# Side-chain swaps in a minibinder against a DUF4258 domain-containing protein

The target was a DUF4258 domain-containing protein from Pseudomonadota.

Target sequence: MNMTSHARTRQSQRAVPPLIVDWLDRYGTREADGRGAEIVYFNKQSKRTLERDAGKRVVDLLGQYFDAYLVVEDEKVITVGHRYKRVRRA

Starting binder sequence: SSKSKKEYFEELLEIALEVEEESKGSSEDSAEAINELFNLILEFFRLISEGSPPSEIRSAFKEIISFIKENFPGSSEAASKLYESFEAQ

The two are predicted to dock like this:
Amino acid sequence: MNMTSHARTRQSQRAVPPLIVDWLDRYGTREADGRGAEIVYFNKQSKRTLERDAGKRVVDLLGQYFDAYLVVEDEKVITVGHRYKRVRRA
Amino acid sequence: SSKSKKEYFEELLEIALEVEEESKGSSEDSAEAINELFNLILEFFRLISEGSPPSEIRSAFKEIISFIKENFPGSSEAASKLYESFEAQ
């Protein structure tokens, strides 16, 4: 997955592991943003599919990252972020 | 008595998460090494999920162990214990 320098900086700053970025791309739900990009995020179904492939413990270990999202344009990740503040960890 | 390949993935992921937590606020050099660690662990997961040959899975595992020992000395003991468990099978 191609990432802009900006997205890579945000990834390291917020500790969104490359594994989560890849799993957003593989398992995430995609919605058009109406401006030529897609928002990619985890929902209940995408987490259920991930749990099937990786196991319940892996999903539990990664709980703090399931509010992560990507903005993707032309198959390139241009933003990596979190939807909510850290208070909802668990 | 044997640990499954997915259990080894879980243990490696736990080490990576500990390394990441300990390195928060560290330099960009640390961040780059942590990203590479997660990429290696992801590849290990992919090989397991695809049913790849045992030799390829073993090679990917050993690469992760070596990488941890070289780049994260604080996790070297955990990596060595996991490697010993893997080789005992």

All structures and outcomes described here are model predictions, and none has been checked by experiment.

(1) The first variant was K6R/F9W/E10D/K24E. It was predicted to hurt binding severely relative to the baseline (the best design so far, here the starting binder). In the baseline's first helix, Lys6 hydrogen-bonded to the backbone of target Asp53, Phe9 packed against target Leu19, Trp23 and Val58, and Glu10 lay against target Arg57. Binder Lys24, in a loop, made no steady contact. The variant could not be placed reliably on the target. A bulkier ring at position 9 or a shorter acid at position 10 may have spoiled the fit.

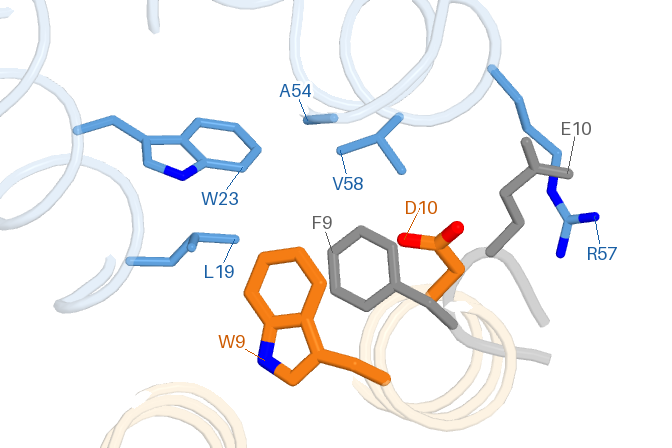
F9W and E10D near target Leu19, Trp23, Arg57 and Val58, with old side chains in gray, new ones in orange and target residues in blue. In every panel, a dashed line is a polar contact in that particular model; some don't hold up in repeat predictions, and the text doesn't count them.

(2) For binding to the target, K6Y/E14K was predicted to be strongly detrimental. Binder Glu14, on the first helix, had formed a salt bridge with target Arg57 and rested against target Leu61. Lysine there would put like charges together, while tyrosine at position 6 might not reproduce the hydrogen bond to the target backbone. No dependable pose emerged to distinguish these explanations.

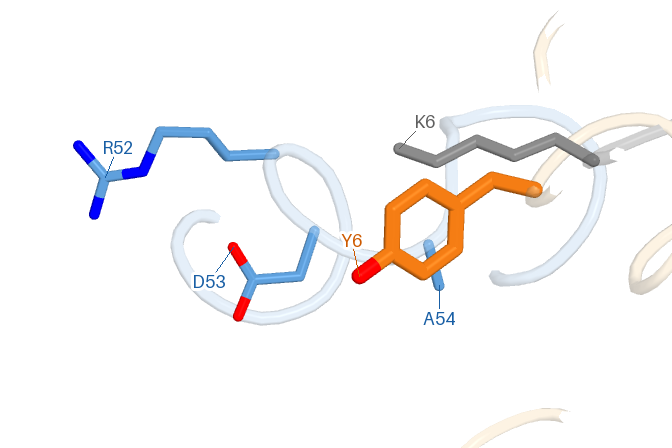
K6Y beside target Arg52, Asp53 and Ala54.

(3) The L17M variant was predicted to lose affinity for the target. Leu17, on the binder's first helix, had packed against target Leu61 and Leu62. Methionine met target Tyr65 instead, and binder Glu10 gained a contact with target Val58. Branched leucine probably fitted the target's leucine pair better than the longer, more flexible methionine did.

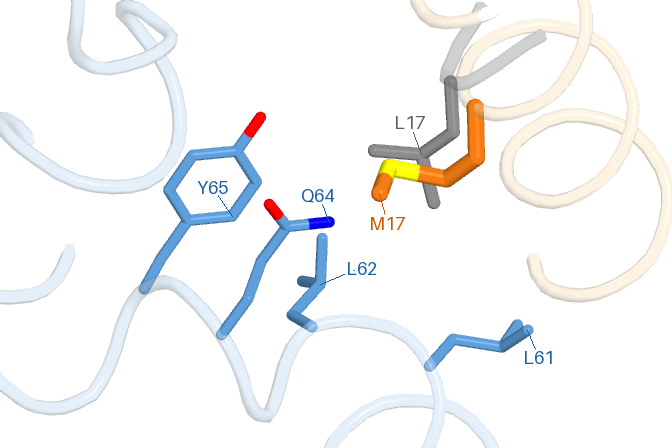
L17M with target Leu61, Leu62, Gln64 and Tyr65.

(4) Next came E14K/L17D/N35D/N39F. It was predicted to hurt binding badly, and its position on the target was uncertain. Besides reversing the charge facing target Arg57, it put an acid where binder Leu17 had covered target Leu61 and Leu62. Burying a charge against nonpolar side chains is usually costly. Asn35 and Asn39, on the binder's second helix, had both touched target Pro18, but the effects of replacing them could not be separated from the rest.

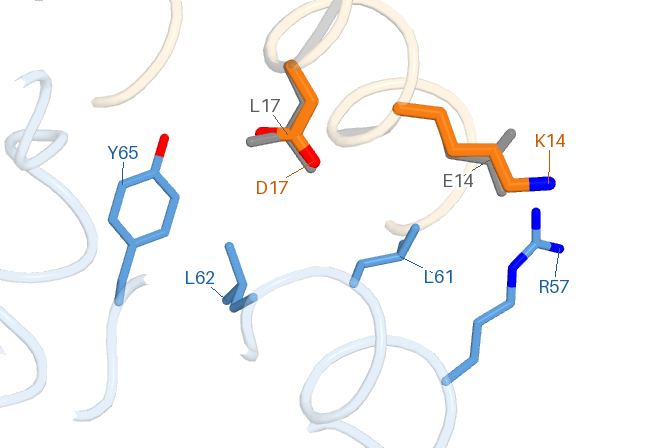
L17D and E14K near target Arg57, Leu61, Leu62 and Tyr65, with the variant laid onto the earlier design's pose.

(5) For target binding, A31M/F45R was computed to be highly detrimental, with no reliable complex. Both positions lay on the binder's second helix. Ala31 had no steady target contact, whereas Phe45 packed against target Trp23, Asp53 and Ala54. Loss of that aromatic packing was the likelier cause, and arginine may also have been repelled by nearby target Arg26.

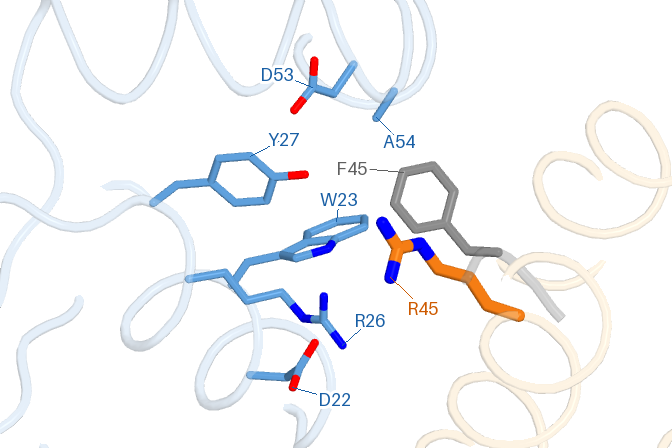
F45R among target Trp23, Arg26, Tyr27, Asp53 and Ala54.

(6) The L13W/E20Y/F38M/F45Y variant was expected to lose much of the baseline's affinity. On the binder's first helix, Leu13 had packed against target Val58 and Leu62, and Glu20 had hydrogen-bonded to target Tyr65. On the second, Phe38 had covered target Pro17 and Pro18, and Phe45 had met target Trp23. Tryptophan may have been too large for position 13 and methionine a poor substitute for the ring at 38, but without a trustworthy pose no single swap could be blamed.

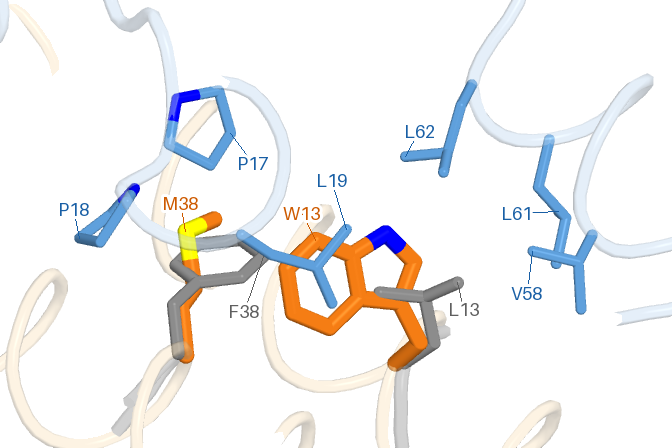
L13W and F38M near target Pro17, Pro18, Val58 and Leu62, with the variant laid onto the earlier design's pose.

(7) The following swap was N39R. It was predicted to help binding and was carried into the baseline. On the binder's second helix, arginine packed against target Pro18, as asparagine had. Its longer chain may have covered the proline more fully, but the unchanged contact did not itself explain the gain.

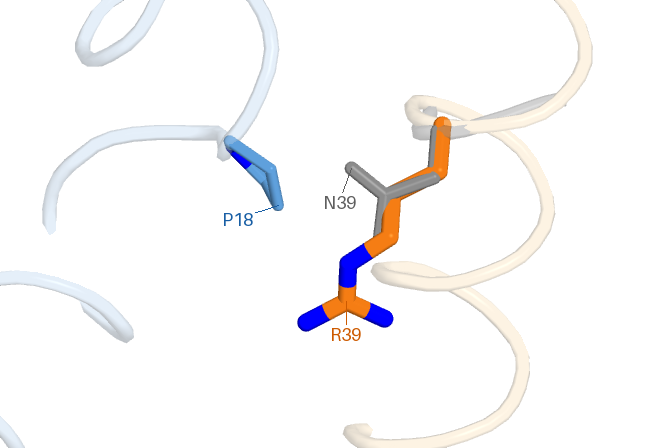
N39R beside target Pro18.

(8) For binding to the target, K6Q/E20L/L42F/F45W was predicted to be beneficial, and all four swaps entered the baseline. Binder Trp45 kept the contacts that phenylalanine had made with target Trp23 and Ala54, and also reached target Arg26, Tyr27 and Asp53. One turn away, binder Phe42 met target Leu19, Asp22 and Trp23, as leucine had. Binder Gln6 hydrogen-bonded to the backbone of target Ala54 rather than Asp53, and binder Leu20 traded the hydrogen bond to target Tyr65 for packing on target Pro17. Elsewhere, binder Asn35 gained a hydrogen bond to target Gln11, while binder Arg46 lost its salt bridge with target Asp22. Broader aromatic packing plausibly contributed, although the gain belonged to the set as a whole.

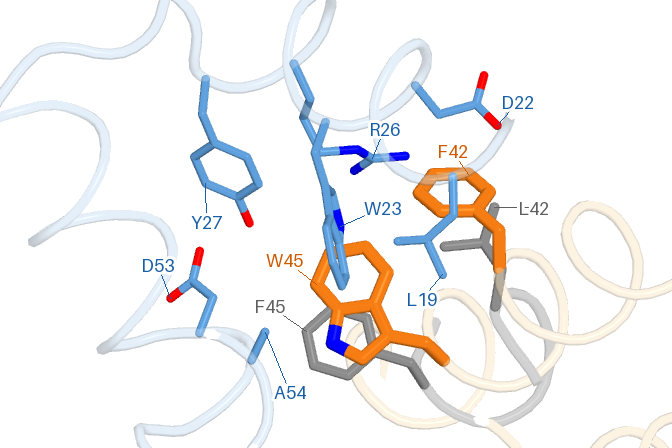
F45W and L42F against target Leu19, Asp22, Trp23, Arg26 and Tyr27.

(9) The S2R/F42A variant was predicted to bind less tightly than the new baseline. Binder position 2, in a loop, made no steady target contact as either serine or arginine. At binder position 42, alanine still touched target Leu19 but no longer reached target Asp22 or Trp23. The space left by the ring probably accounted for the loss.

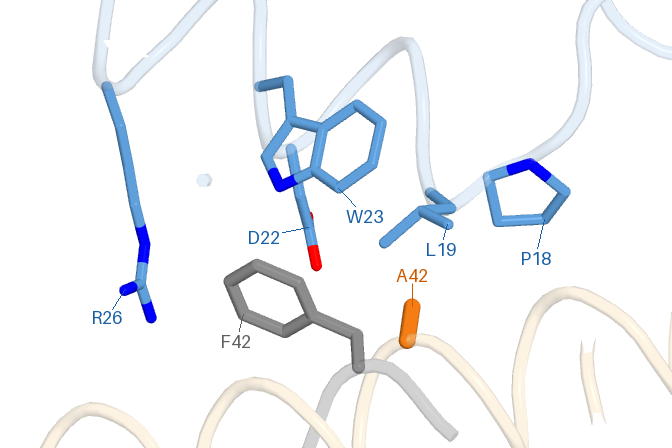
F42A facing target Leu19, Asp22 and Trp23.

(10) The next variant was F38N/F42T. It was predicted to weaken binding sharply. Binder Phe38 had covered target Pro17, Pro18 and Leu19, of which asparagine retained only Pro18. Binder Thr42 merely grazed target Leu19 and Asp22 and missed target Trp23. Binder Asn35 and Arg39 also lost their hold on target Pro18, and the hydrogen bond to target Gln11 disappeared. Small polar side chains appeared unable to hold the second helix against this largely nonpolar surface.

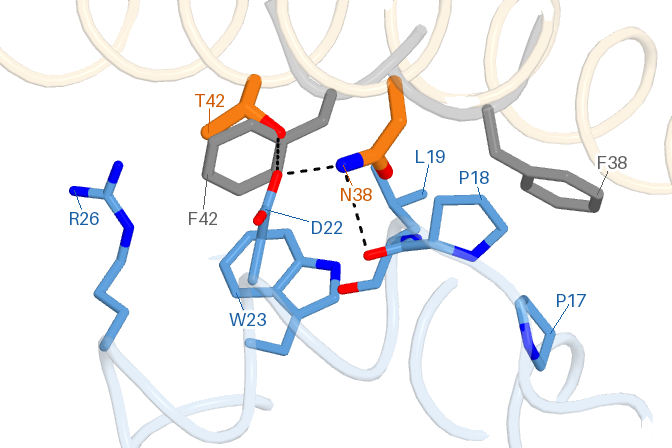
F42T and F38N near target Pro17, Pro18, Leu19, Asp22 and Trp23.

(11) For modelled binding, E10A/R39K was strongly detrimental. Binder Ala10 still touched target Arg57, and binder Lys39 still touched target Pro18, without the closeness to target Arg8 that arginine had shown. Binder Glu11 gained a salt bridge with target Arg57 and binder Phe9 a contact with target Leu19, while binder Trp45 lost target Asp53. Removing an acid beside target Arg57 may have mattered, but the contacts did not account for so large a drop.

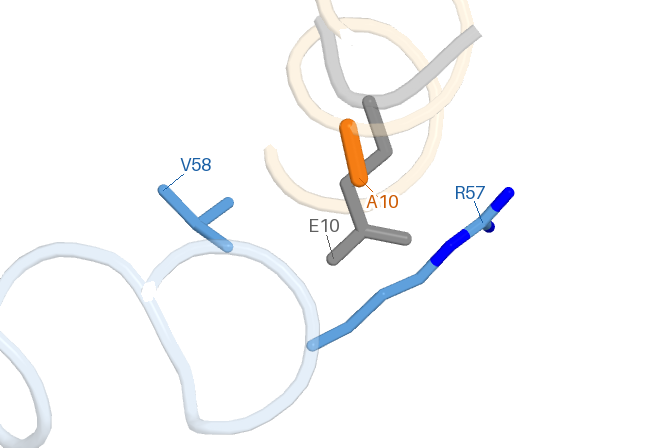
E10A beside target Arg57 and Val58.

(12) The Q6I variant was expected to lose affinity. Binder Gln6 had hydrogen-bonded to the backbone of target Ala54, at the end of a target helix. Isoleucine, whose side chain cannot form hydrogen bonds, only brushed target Asp53, Ala54 and Gly55, and binder Leu13 lost its contact with target Val58. This suggested that the exposed backbone needed a polar partner.

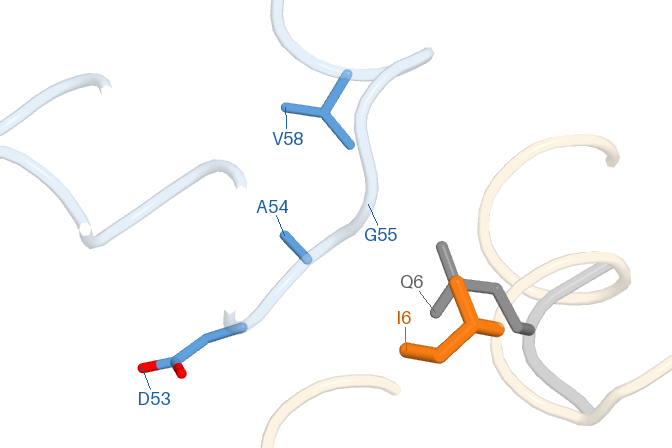
Q6I near target Asp53, Ala54, Gly55 and Val58.

(13) Another variant combined F38I/I41F. It was predicted to hurt binding greatly. Binder Phe41 packed against target Leu19 and Trp23, where isoleucine had only skimmed Leu19. However, binder Ile38 kept only target Leu19 and left both target prolines. Binder Asn35 lost target Gln11 and Pro18, and binder Leu13 lost target Leu62. A ring at position 41 apparently could not replace the one at 38, and may itself have displaced the helices.

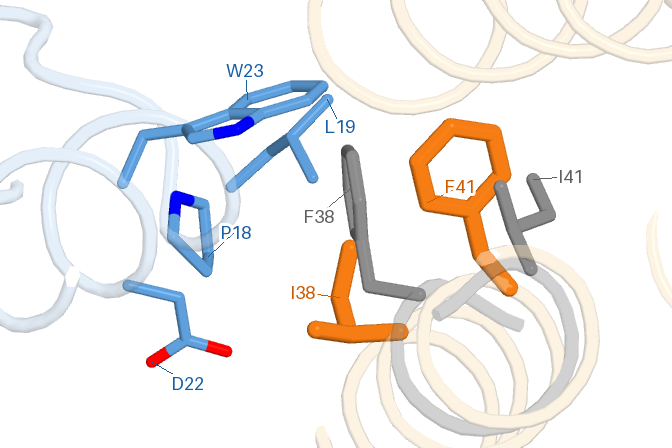
F38I and I41F near target Pro18, Leu19 and Trp23, with the old binder laid onto the new pose.

(14) For binding to the target, Q6F/F9E/E14T/L17Y was predicted to be very detrimental, and no credible pose was found. The swaps removed the side chains that bonded to the target's Ala54 backbone and Arg57. They also placed an acid where binder Phe9 had packed against target Trp23 and Val58, and a bulky tyrosine at the position facing target Leu61 and Leu62. Any of these could have loosened the first helix.

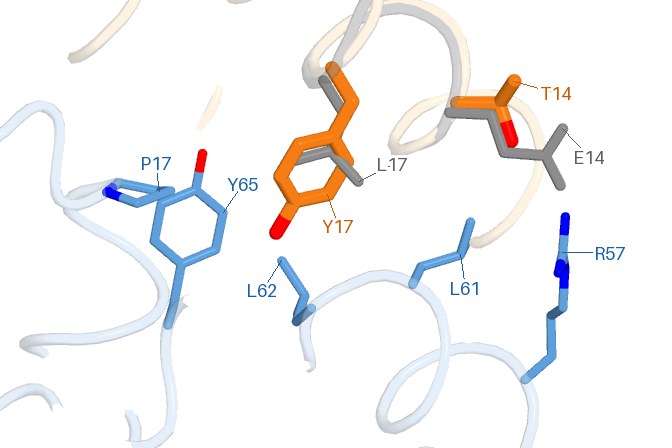
L17Y and E14T near target Arg57, Leu61, Leu62 and Tyr65, with the variant laid onto the earlier design's pose.

(15) The Q6E/E10K/L20G/F38L variant was predicted to lose a great deal of affinity, with no dependable placement on the target. Unlike glutamine, charged glutamate at binder position 6 could not donate a hydrogen bond to the target backbone, and binder Lys10 would have faced the like-charged target Arg57. Glycine removed the side chain that had touched target Pro17, and leucine removed the ring over target Pro17, Pro18 and Leu19. Their separate effects remained unknown.

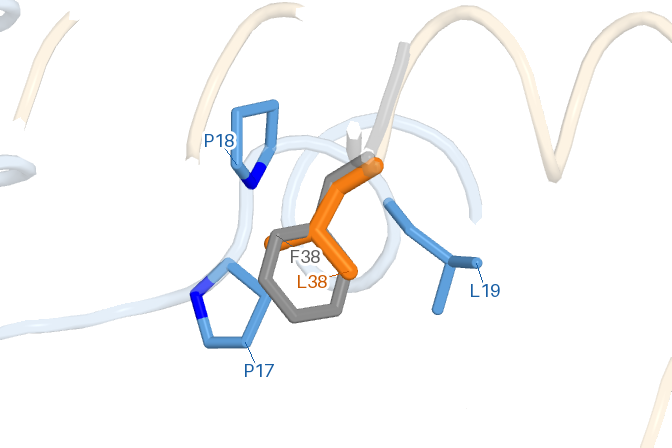
F38L near target Pro17, Pro18 and Leu19, with the variant laid onto the earlier design's pose.

(16) The next swap was W45H. It was computed to hurt binding severely. Binder Trp45 had spanned target Trp23, Arg26, Tyr27, Asp53 and Ala54, whereas histidine made only glancing contact with the last two. Binder Phe9, Leu13 and Asn35 also lost target Trp23, Leu62 and Gln11, respectively. These distant losses from one swap suggested that a large, hydrophobic ring at position 45 helped seat both helices.

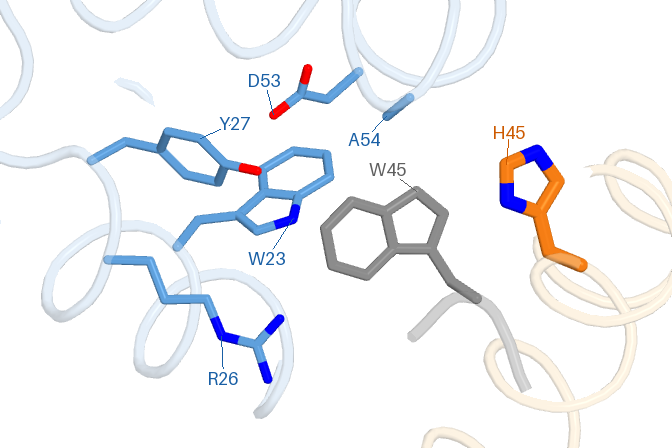
W45H with target Trp23, Arg26, Tyr27, Asp53 and Ala54.

(17) For binding to the target, F38W/I68V was predicted to be beneficial, and both swaps were kept. Binder Trp38 retained target Pro17, Pro18 and Leu19 and extended to target Leu62. Position 68, on the binder's third helix, made no steady target contact before or after. The gain came even though binder Asn35 lost its hydrogen bond to target Gln11 and binder Trp45 lost target Asp53. The larger ring was the likelier cause, although it was not tested without I68V.

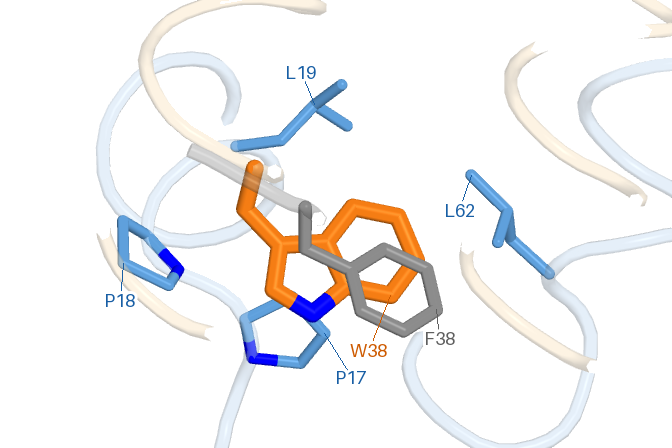
F38W against target Pro17, Pro18, Leu19 and Leu62.

Variant 17 was the best design overall, carrying K6Q/E20L/F38W/N39R/L42F/F45W/I68V relative to the start. It was predicted to bind far better than the starting binder, and its interface was modelled with confidence.

Final binder sequence: SSKSKQEYFEELLEIALEVLEESKGSSEDSAEAINELWRLIFEFWRLISEGSPPSEIRSAFKEIISFVKENFPGSSEAASKLYESFEAQ

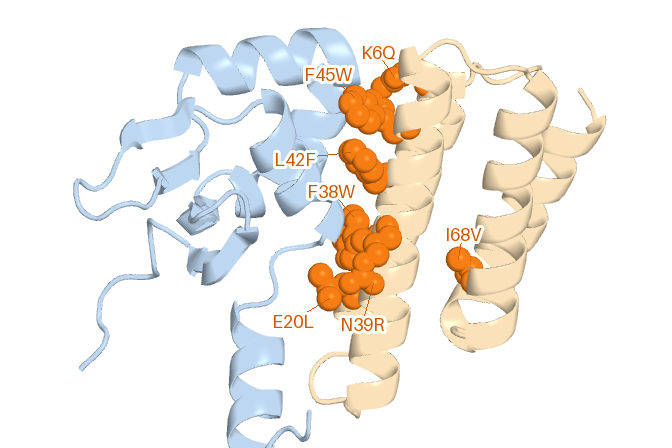
The whole final complex, with the target in pale blue, the binder in pale orange and side chains that differ from the start as orange spheres.

Overall, the predictions favored large aromatic side chains along the binder's second helix: Trp38 over target Pro17, Pro18, Leu19 and Leu62; Phe42 against target Leu19, Asp22 and Trp23; and Trp45 against target Trp23, Arg26, Tyr27 and Ala54. Arginine was preferred to asparagine at binder position 39, beside target Pro18. On the first helix, the best design retained hydrophobic Phe9, Leu13 and Leu17 against target Trp23, Val58, Leu61 and Leu62. Polar contacts flanked this packing, with a hydrogen-bond donor such as Gln6 at the target's Ala54 backbone and the acidic binder residues Glu10 and Glu14 beside target Arg57.

Single swaps argued against isoleucine at binder position 6, methionine at 17 and histidine at 45. With less certainty, because they came only in combinations, the predictions also disfavored smaller or polar side chains at 38 and 42, bulkier rings at 9, 13 and 17, charges in the hydrophobic patch, and positive charges facing target Arg57.